The target is a DUF4911 domain-containing protein from Anaerolineaceae, possibly just one domain of it: MKNNALTQPQSESYRIIVKGVMEEEFLHDYCPPGFTLSYNNGRTTLVNLQTDQAGMLGLIRQLHNLGVTVMLVELQSEMEDTQ

The starting design is a minibinder of 94 residues: SEEDEIRVVGEPDPASMIREAEELLRRATNPRLIRRIRRVLRRLRAALAIEEEEGEAAEEDEAWREALFELFLAVLELQLDFAQELRRARRRNQ

Predicted structure:
């Protein structure tokens, strides 16, 4: 039954930039483990967010509901296309 | 540069989102995606016209803020779908 979803849902690596400073602990309720944060020019960059597209879009909605302005979303190269 | 093949809307204002969607339209080759981009562009241009008429008053309207967010998500979805098409095309490149 699980294999009937065409292929396994593929996790992708996303980078998300938000306005302001956001604490890592705050995000652990919304993001799978393995992400890191960096801070630059009054912005927070969420790096290595490993999720599928639905999960990423859900996170964007949750951030919006919390009053967080999302400035940029990037889909990074996948290293899983050969395995 | 190639690592940033997926560029997503910066600030969620209609003019900025129109620039992003127009860039996608110049690069897209999938007819279904092109139709979706044109549909979103129509919504964005309507939103820009409202913003130009109402200015700061629109920014304080909660319904307006929610409408802009939905347009932001629509543009983001287009950008992600375009990026997936680029990845598939690169893998199929003969």
């Amino acid at each position: 039954m699980k294999n009937n979803a065409l292929t396994q849902p593929q996790s992708e690596s996303y980078r998300i930039i938000v306005k302001g400073v956001m604490e890592e602990e705050f995000l652990h309720d919304y993001c799978p483990p393995g992400f890191t944060l960096s801070y630059n020019n009054g912005r927070t960059t969420l790096v290595n967010l490993q999720t599928d597209q639905a999960g990423m879009l859900g996170l964007i909605r949750q951030l919006h509901n919390l009053g967080v302005t999302v400035m940029l979303v990037e889909l990074q190269s996948e290293m899983e296309d050969t395995q | 540069s190639e690592e940033d093949e997926i560029r997503v809307v910066g600030e969620p204002d209609p003019a900025s989102m129109i620039r992003e969607a127009e860039e996608l339209l110049r690069r897209a080759t999938n007819p279904r995606l092109i139709r979706r981009i044109r549909r979103v562009l129509r919504r964005l241009r309507a939103a820009l016209a409202i913003e130009e008429e109402e200015g700061e008053a629109a920014e304080e309207d909660e319904a307006w803020r929610e409408a802009l967010f939905e347009l932001f998500l629509a543009v983001l979805e287009l950008q992600l779908d375009f990026a997936q098409e680029l990845r598939r095309a690169r893998r199929r490149n003969q």

The site on the target has a helical side, carrying Gln53, Met56, Leu57, Ile60, Arg61 and His64. Beside it lie a loop residue, Val70, a strand running from Met71 to Leu75, and another strand bearing Glu12 and Tyr14. The binder meets this surface with its first strand and its fourth helix.

Every structure here is computed, and the effect of each swap is inferred from how a model rates the predicted interface, with nothing measured. Each mutant is built on the best design so far, the working design, and compared with it.

What happens if two charged binder residues become tryptophan, in R7W and E70W? Arg7, in a loop, rests against the target's Leu72, while Glu70, on the fourth helix, forms a salt bridge with the target's Arg61. The mutant is predicted to bind more weakly. Trp7 touches the target's Leu72 and Glu74, and Trp70 lies against Arg61. The added bulk may not repay the lost charge pair, though either swap could be responsible.

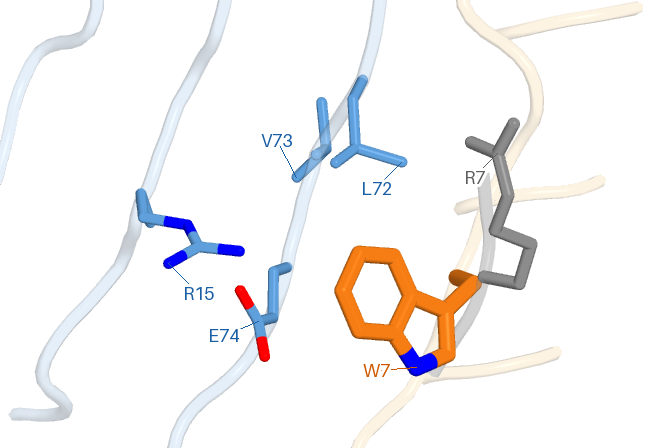
R7W near the target's Arg15, Leu72, Val73 and Glu74, with the old side chain gray, the new one orange and target residues blue. In every panel, a dashed line is a polar contact in that particular model; some don't hold up in repeat predictions, and the text doesn't count them.

How does the fourth helix take R87P? Arg87 pairs with the target's Glu12, touches its Leu75, Ser77 and Glu78, and hydrogen-bonds to its backbone at Gln76. Predicted affinity is lower. Pro87 keeps no lasting hold on the target, as might be expected of a short, uncharged ring that also tends to disrupt helices.

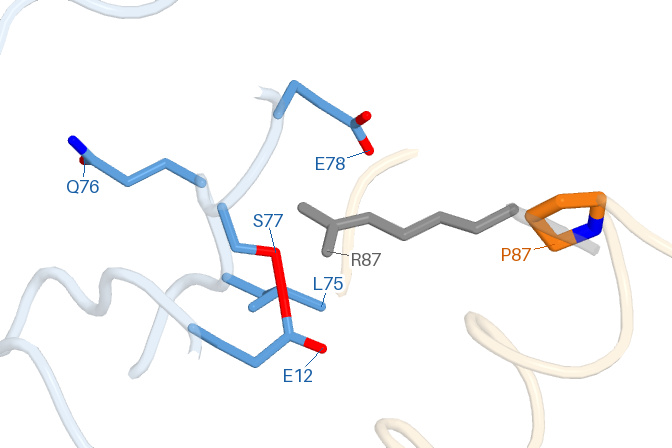
R87P with the target's Glu12 and Leu75 through Glu78.

What about two conservative swaps, V9I and E66D? Val9, on the binder's strand, only grazes the target's Met71 and Leu72. Glu66, on the fourth helix, lies against the target's His64 and hydrogen-bonds to it. The pair is predicted to be neutral and is not kept. Ile9 remains marginal, and Asp66 retains the hydrogen bond, which suggests that a shorter acid can do much the same job.

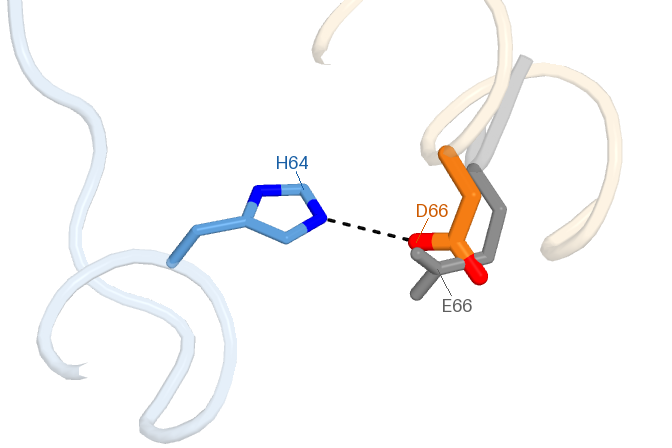
E66D beside the target's His64.

Can hydrophobic residues stand in at two charged sites, with E66L and R87F? Glu66 engages the target's His64, and Arg87 holds the target's Glu12 and the stretch from Leu75 to Glu78. This mutant is inferior by the score. Leu66 loses touch with the target, and Phe87 meets Leu75 and Ser77 but has no salt bridge. The binder's Arg36 also ends up near the target's Arg61, a like charge. Any of these changes could contribute.

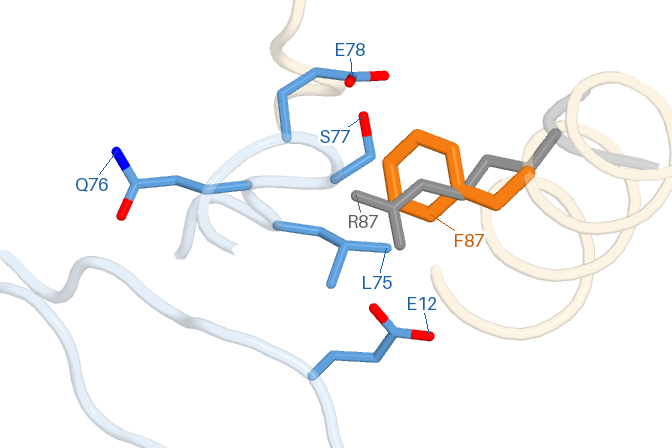
R87F with the target's Glu12 and Leu75 through Glu78.

Suppose two acids on the fourth helix are replaced together, by E66A and E70I? Their partners are the target's His64 and Arg61, respectively. The swaps are predicted to destabilize the complex. Neither new residue makes a steady contact, and the binder's Phe72 slips off the target's Val70. The likely cost is the loss of polar pairing along the target helix, though we cannot divide it between the two positions.

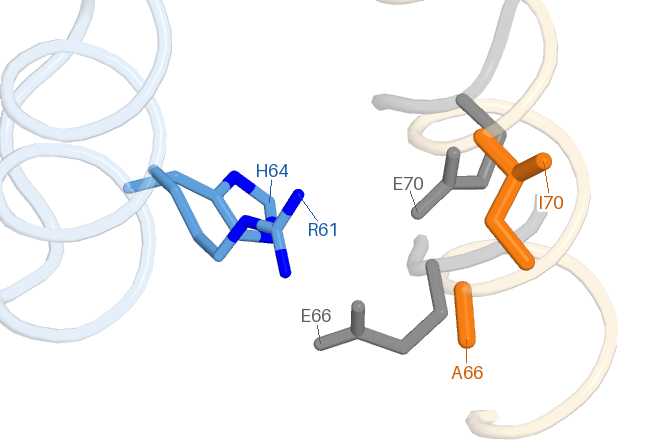
E66A and E70I opposite the target's Arg61 and His64.

What do G10V and P12F do to the binder's strand and the loop after it? Gly10 makes a backbone hydrogen bond with the target's Met71, and Pro12 has no regular partner. The mutant is predicted to bind more tightly, and it becomes the working design.

The pose shifts, moving the strand pairing along by two residues. The binder's Val8, Val10 and Phe12 now make backbone hydrogen bonds with the target's Leu75, Val73 and Met71, respectively, and Phe12 also packs against Met71. A few contacts from the fourth helix are lost. Valine favors strands more than glycine does, and replacing proline frees a backbone NH, so the longer pairing plausibly explains the gain. Neither swap can claim it alone.

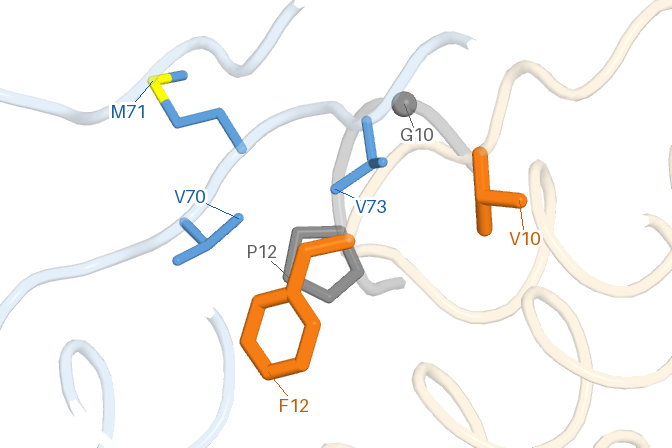
G10V and P12F with the target's Val70, Met71 and Val73, the old binder laid onto the new pose.

Back on the fourth helix, what follows from F69Y and E77K? Phe69 sits against the target's Ile60, Arg61 and His64, whereas Glu77 just brushes the target's Gln53. Predicted affinity falls. Tyr69 keeps Ile60 and His64 but leaves Arg61, and Lys77 finds no partner. The binder also loses Glu70's salt bridge and Leu73's contact with the target's Ile60. The added hydroxyl may unsettle this close packing, but the charge reversal could matter too.

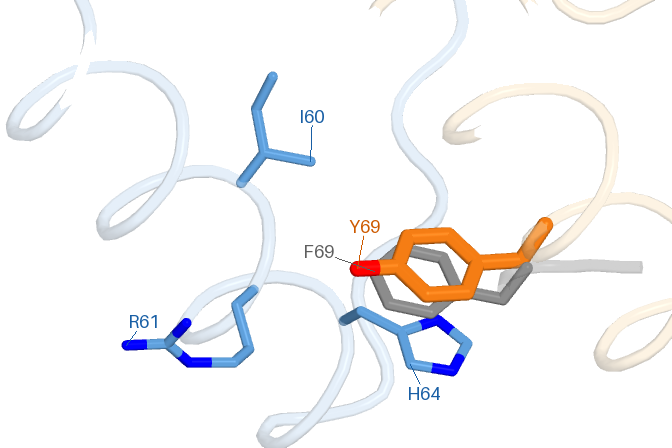
F69Y among the target's Ile60, Arg61 and His64.

Would neutral polar side chains serve, as in E70S and E77Q? Glu70 pairs with the target's Arg61, and Glu77 makes only glancing contact with the target's Gln53. The combination is predicted to be deleterious. Gln77 gains a hydrogen bond to Gln53, but Ser70 holds nothing, and the binder's Val8 loses its backbone bond to the target's Leu75. One new hydrogen bond apparently does not offset these losses.

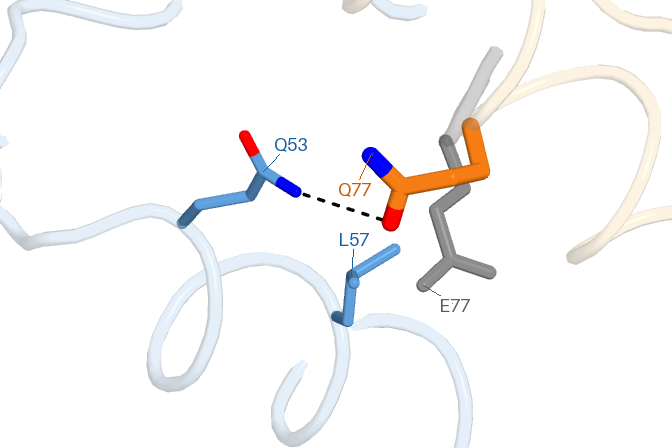
E77Q near the target's Gln53 and Leu57.

And if two side chains are shortened, with V10A and E70D? Val10 bonds through its backbone to the target's Val73, and Glu70 reaches the target's Arg61. By the score, the mutant is inferior. Ala10 preserves the backbone bond, while Asp70 forms no salt bridge despite keeping the charge. Reach may therefore matter at position 70, although alanine's weaker preference for strands is another possible cause.

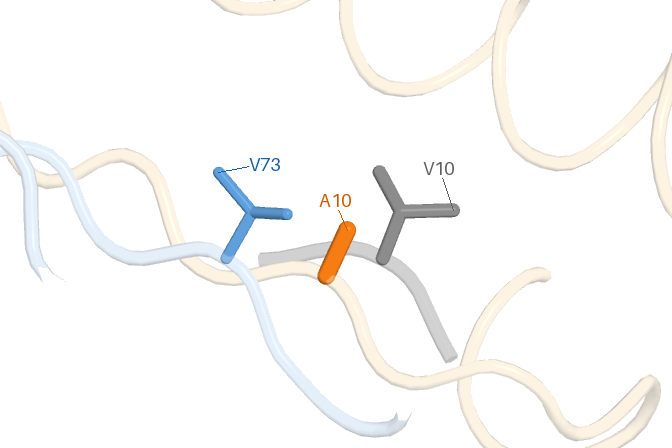
V10A beside the target's Val73.

What does E66M do by itself? Glu66 both rests on the target's His64 and hydrogen-bonds to it. Binding is predicted to be weaker. Methionine has a similar length but only skims the histidine. Since aspartate kept the bond in a neutral mutant, while leucine and alanine lost it in inferior ones, polar pairing seems to count for more than length here.

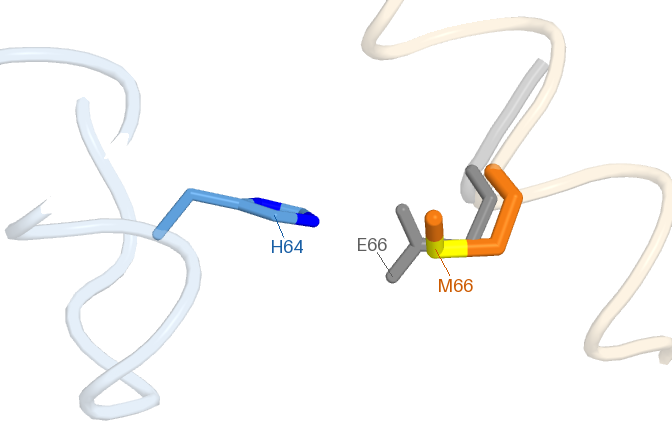
E66M beside the target's His64.

How do V10I and F72H fare together? Val10 pairs with the backbone of the target's Val73, and Phe72, on the fourth helix, covers the target's Val70 and Val73. They are predicted to destabilize the complex. The pose shifts, Ile10 loses the backbone bond, and His72 makes no lasting contact. A more polar ring may suit those valines poorly, or the larger isoleucine may crowd the strand pairing.

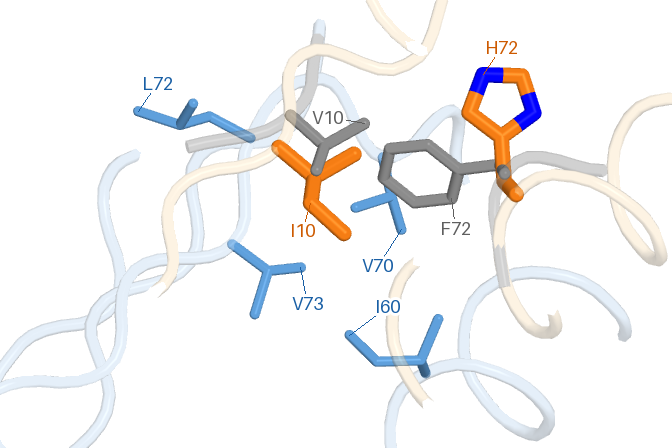
V10I and F72H with the target's Ile60, Val70, Leu72 and Val73.

What comes of trading a ring for a small polar group, in F69S? The binder's Phe69 spans the target's Ile60, Arg61 and His64. Predicted affinity is far lower. Ser69 touches only His64, and although other helix residues pick up contacts, the binder's Glu66 lets go of His64 and its Phe12 stops packing on the target's Met71. This single swap suggests that the phenyl ring both fills hydrophobic space and positions its neighbors.

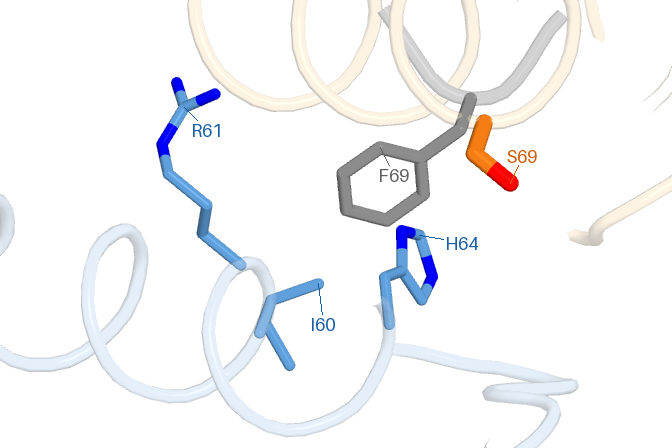
F69S among the target's Ile60, Arg61 and His64.

Farther along the same helix, what is the effect of L80H? Leu80 touches the target's Tyr14, Gln53 and Leu75. The score is essentially unchanged, and the working design stays as it is. His80 keeps only the contact with Gln53, so the other two appear to contribute little. A residue can touch several partners and still be replaceable.

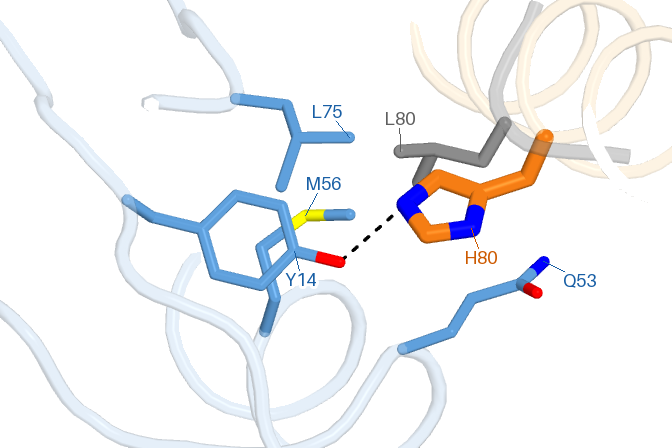
L80H with the target's Tyr14, Gln53, Met56 and Leu75.

What if two leucines change at once, in L76M and L80N? Leu76 lies against the target's Leu57 and Val73, and Leu80 against its Tyr14, Gln53 and Leu75. The mutant is predicted to bind more weakly. Met76 keeps both partners and adds the target's Met56 and a backbone-mediated hydrogen bond with Gln53, while Asn80 retains just Gln53. The contacts do not readily explain the drop, since His80 shed the same partners with no evident cost.

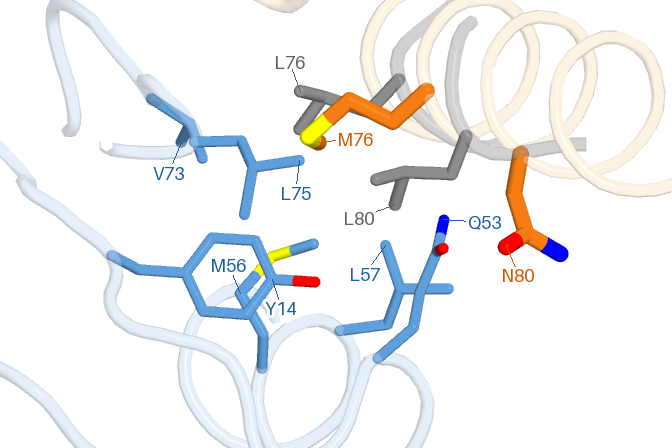
L76M and L80N with the target's Tyr14, Gln53, Met56, Leu57, Val73 and Leu75.

What does a long, positive side chain do in A83R? Ala83, on the fourth helix, has no steady contact with the target. The mutant is far superior by the score, and A83R joins G10V and P12F in the working design. Arg83 forms a salt bridge with the target's Glu12 and lies against its Leu75. Arginine probably suits the spot because its hydrocarbon stem can cover the leucine while its charged tip reaches the acid.

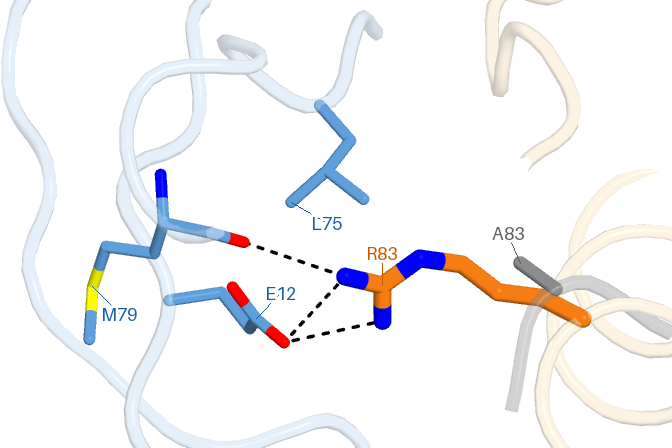
A83R with the target's Glu12, Leu75 and Met79.

Next door, how does the binder respond to Q84D? Gln84 hydrogen-bonded to the target's Glu12 in the starting design, but it has no partner in the working design. The swap is predicted to be neutral and is not carried forward. Asp84 also stays clear of the target, which is presumably why its charge makes little difference.

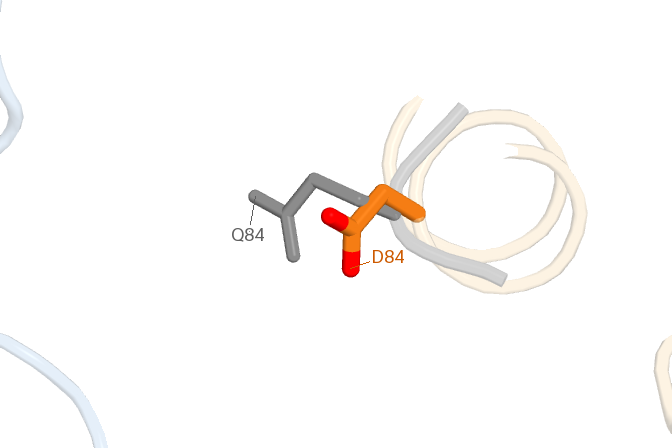
Q84D, with no target residue close enough to be drawn.

What would L76H mean for the middle of the helix? In the working design, Leu76 nestles among the target's Met56, Leu57 and Val73. The swap is predicted to be strongly deleterious. His76 makes only faint contact with those three and with the target's Tyr14. A flat, polar ring is probably a poor match for this hydrophobic patch, even though histidine was tolerated one turn away at position 80.

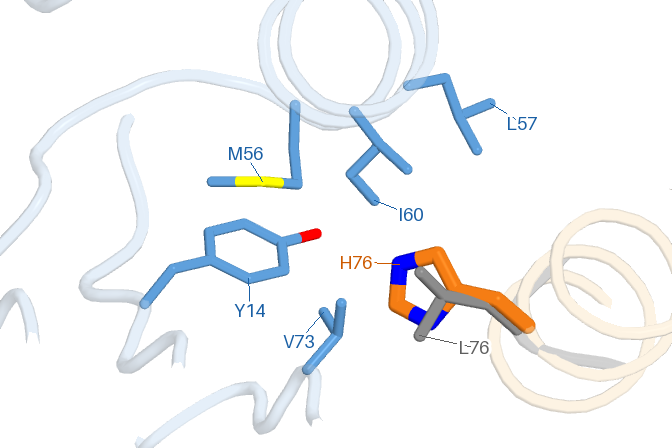
L76H among the target's Tyr14, Met56, Leu57, Ile60 and Val73.

What happens when a charge is reversed, in R83E? The binder's Arg83 pairs with the target's Glu12 and covers its Leu75. The mutant is predicted to bind far more weakly. Glu83 keeps neither contact and would be repelled by Glu12 if it came close. With alanine also far behind arginine, the salt bridge and the accompanying packing are the likely source of arginine's advantage.

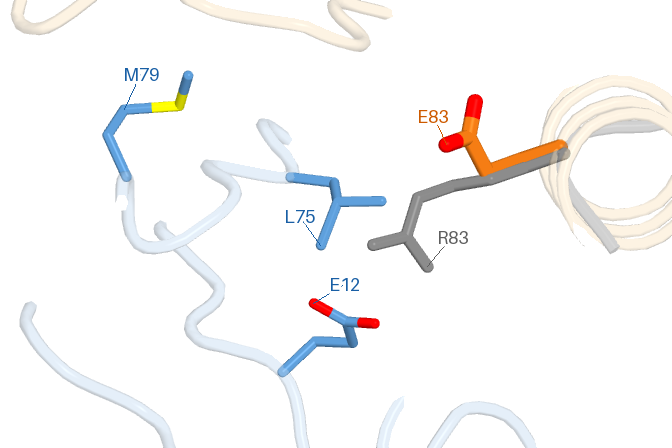
R83E with the target's Glu12, Leu75 and Met79.

What about F72N together with R83K? Phe72 rests on the target's Val70 and Val73, and Arg83 engages its Glu12 and Leu75. Predicted affinity drops sharply. Lys83 preserves both of arginine's contacts, but Asn72 loses the valines, and the binder's Phe12 gives up its backbone bond and packing with the target's Met71. This points toward the missing phenyl ring, although lysine is never tested alone and cannot be cleared.

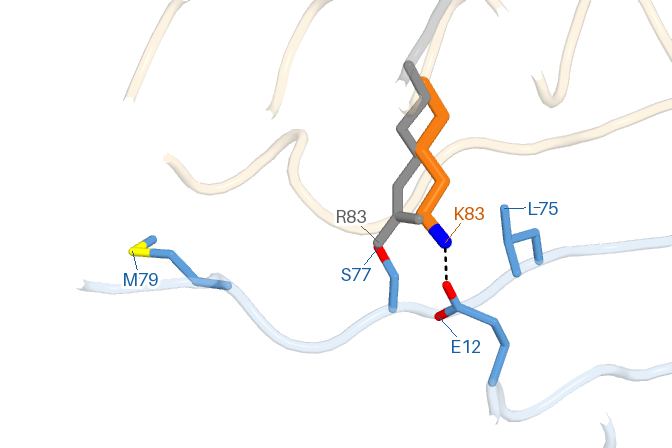
R83K with the target's Glu12, Leu75, Ser77 and Met79.

The best design overall carries G10V, P12F and A83R, and is far superior to the start by the score, with a confidently predicted interface: SEEDEIRVVVEFDPASMIREAEELLRRATNPRLIRRIRRVLRRLRAALAIEEEEGEAAEEDEAWREALFELFLAVLELQLDFRQELRRARRRNQ

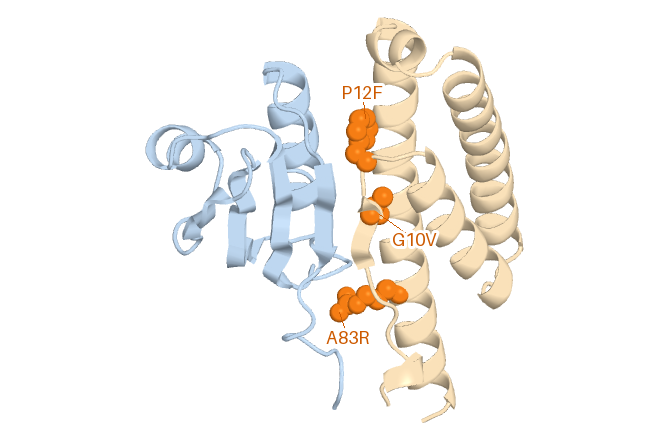
The whole final complex, with the target pale blue, the binder pale orange and the side chains that differ from the start as orange spheres.

So what does this target want from a binder? The predictions favor a strand whose positions 8, 10 and 12 pair with the target's backbone at Leu75, Val73 and Met71. Valine at 10 and phenylalanine at 12 support that arrangement in combination.

Alongside the strand, they favor a helix with a hydrophobic center. The binder's Phe69 and Leu73 meet the target's Ile60, its Phe72 covers Val70 and Val73, and its Leu76 sits among Met56, Leu57 and Val73. Single swaps support Phe69 and Leu76, while the case for Phe72 rests on double mutants and that for Leu73 on contacts alone.

Around that center, the predictions favor matched polar partners: an acid at binder position 66 for the target's His64, probably a full-length glutamate at 70 for its Arg61, and above all arginine at 83 for its Glu12 and Leu75. Positions 80 and 84 appear more forgiving. They disfavor small or polar residues in the hydrophobic center, hydrophobic replacements for the paired acids, proline at position 87, and a negative charge facing the target's Glu12.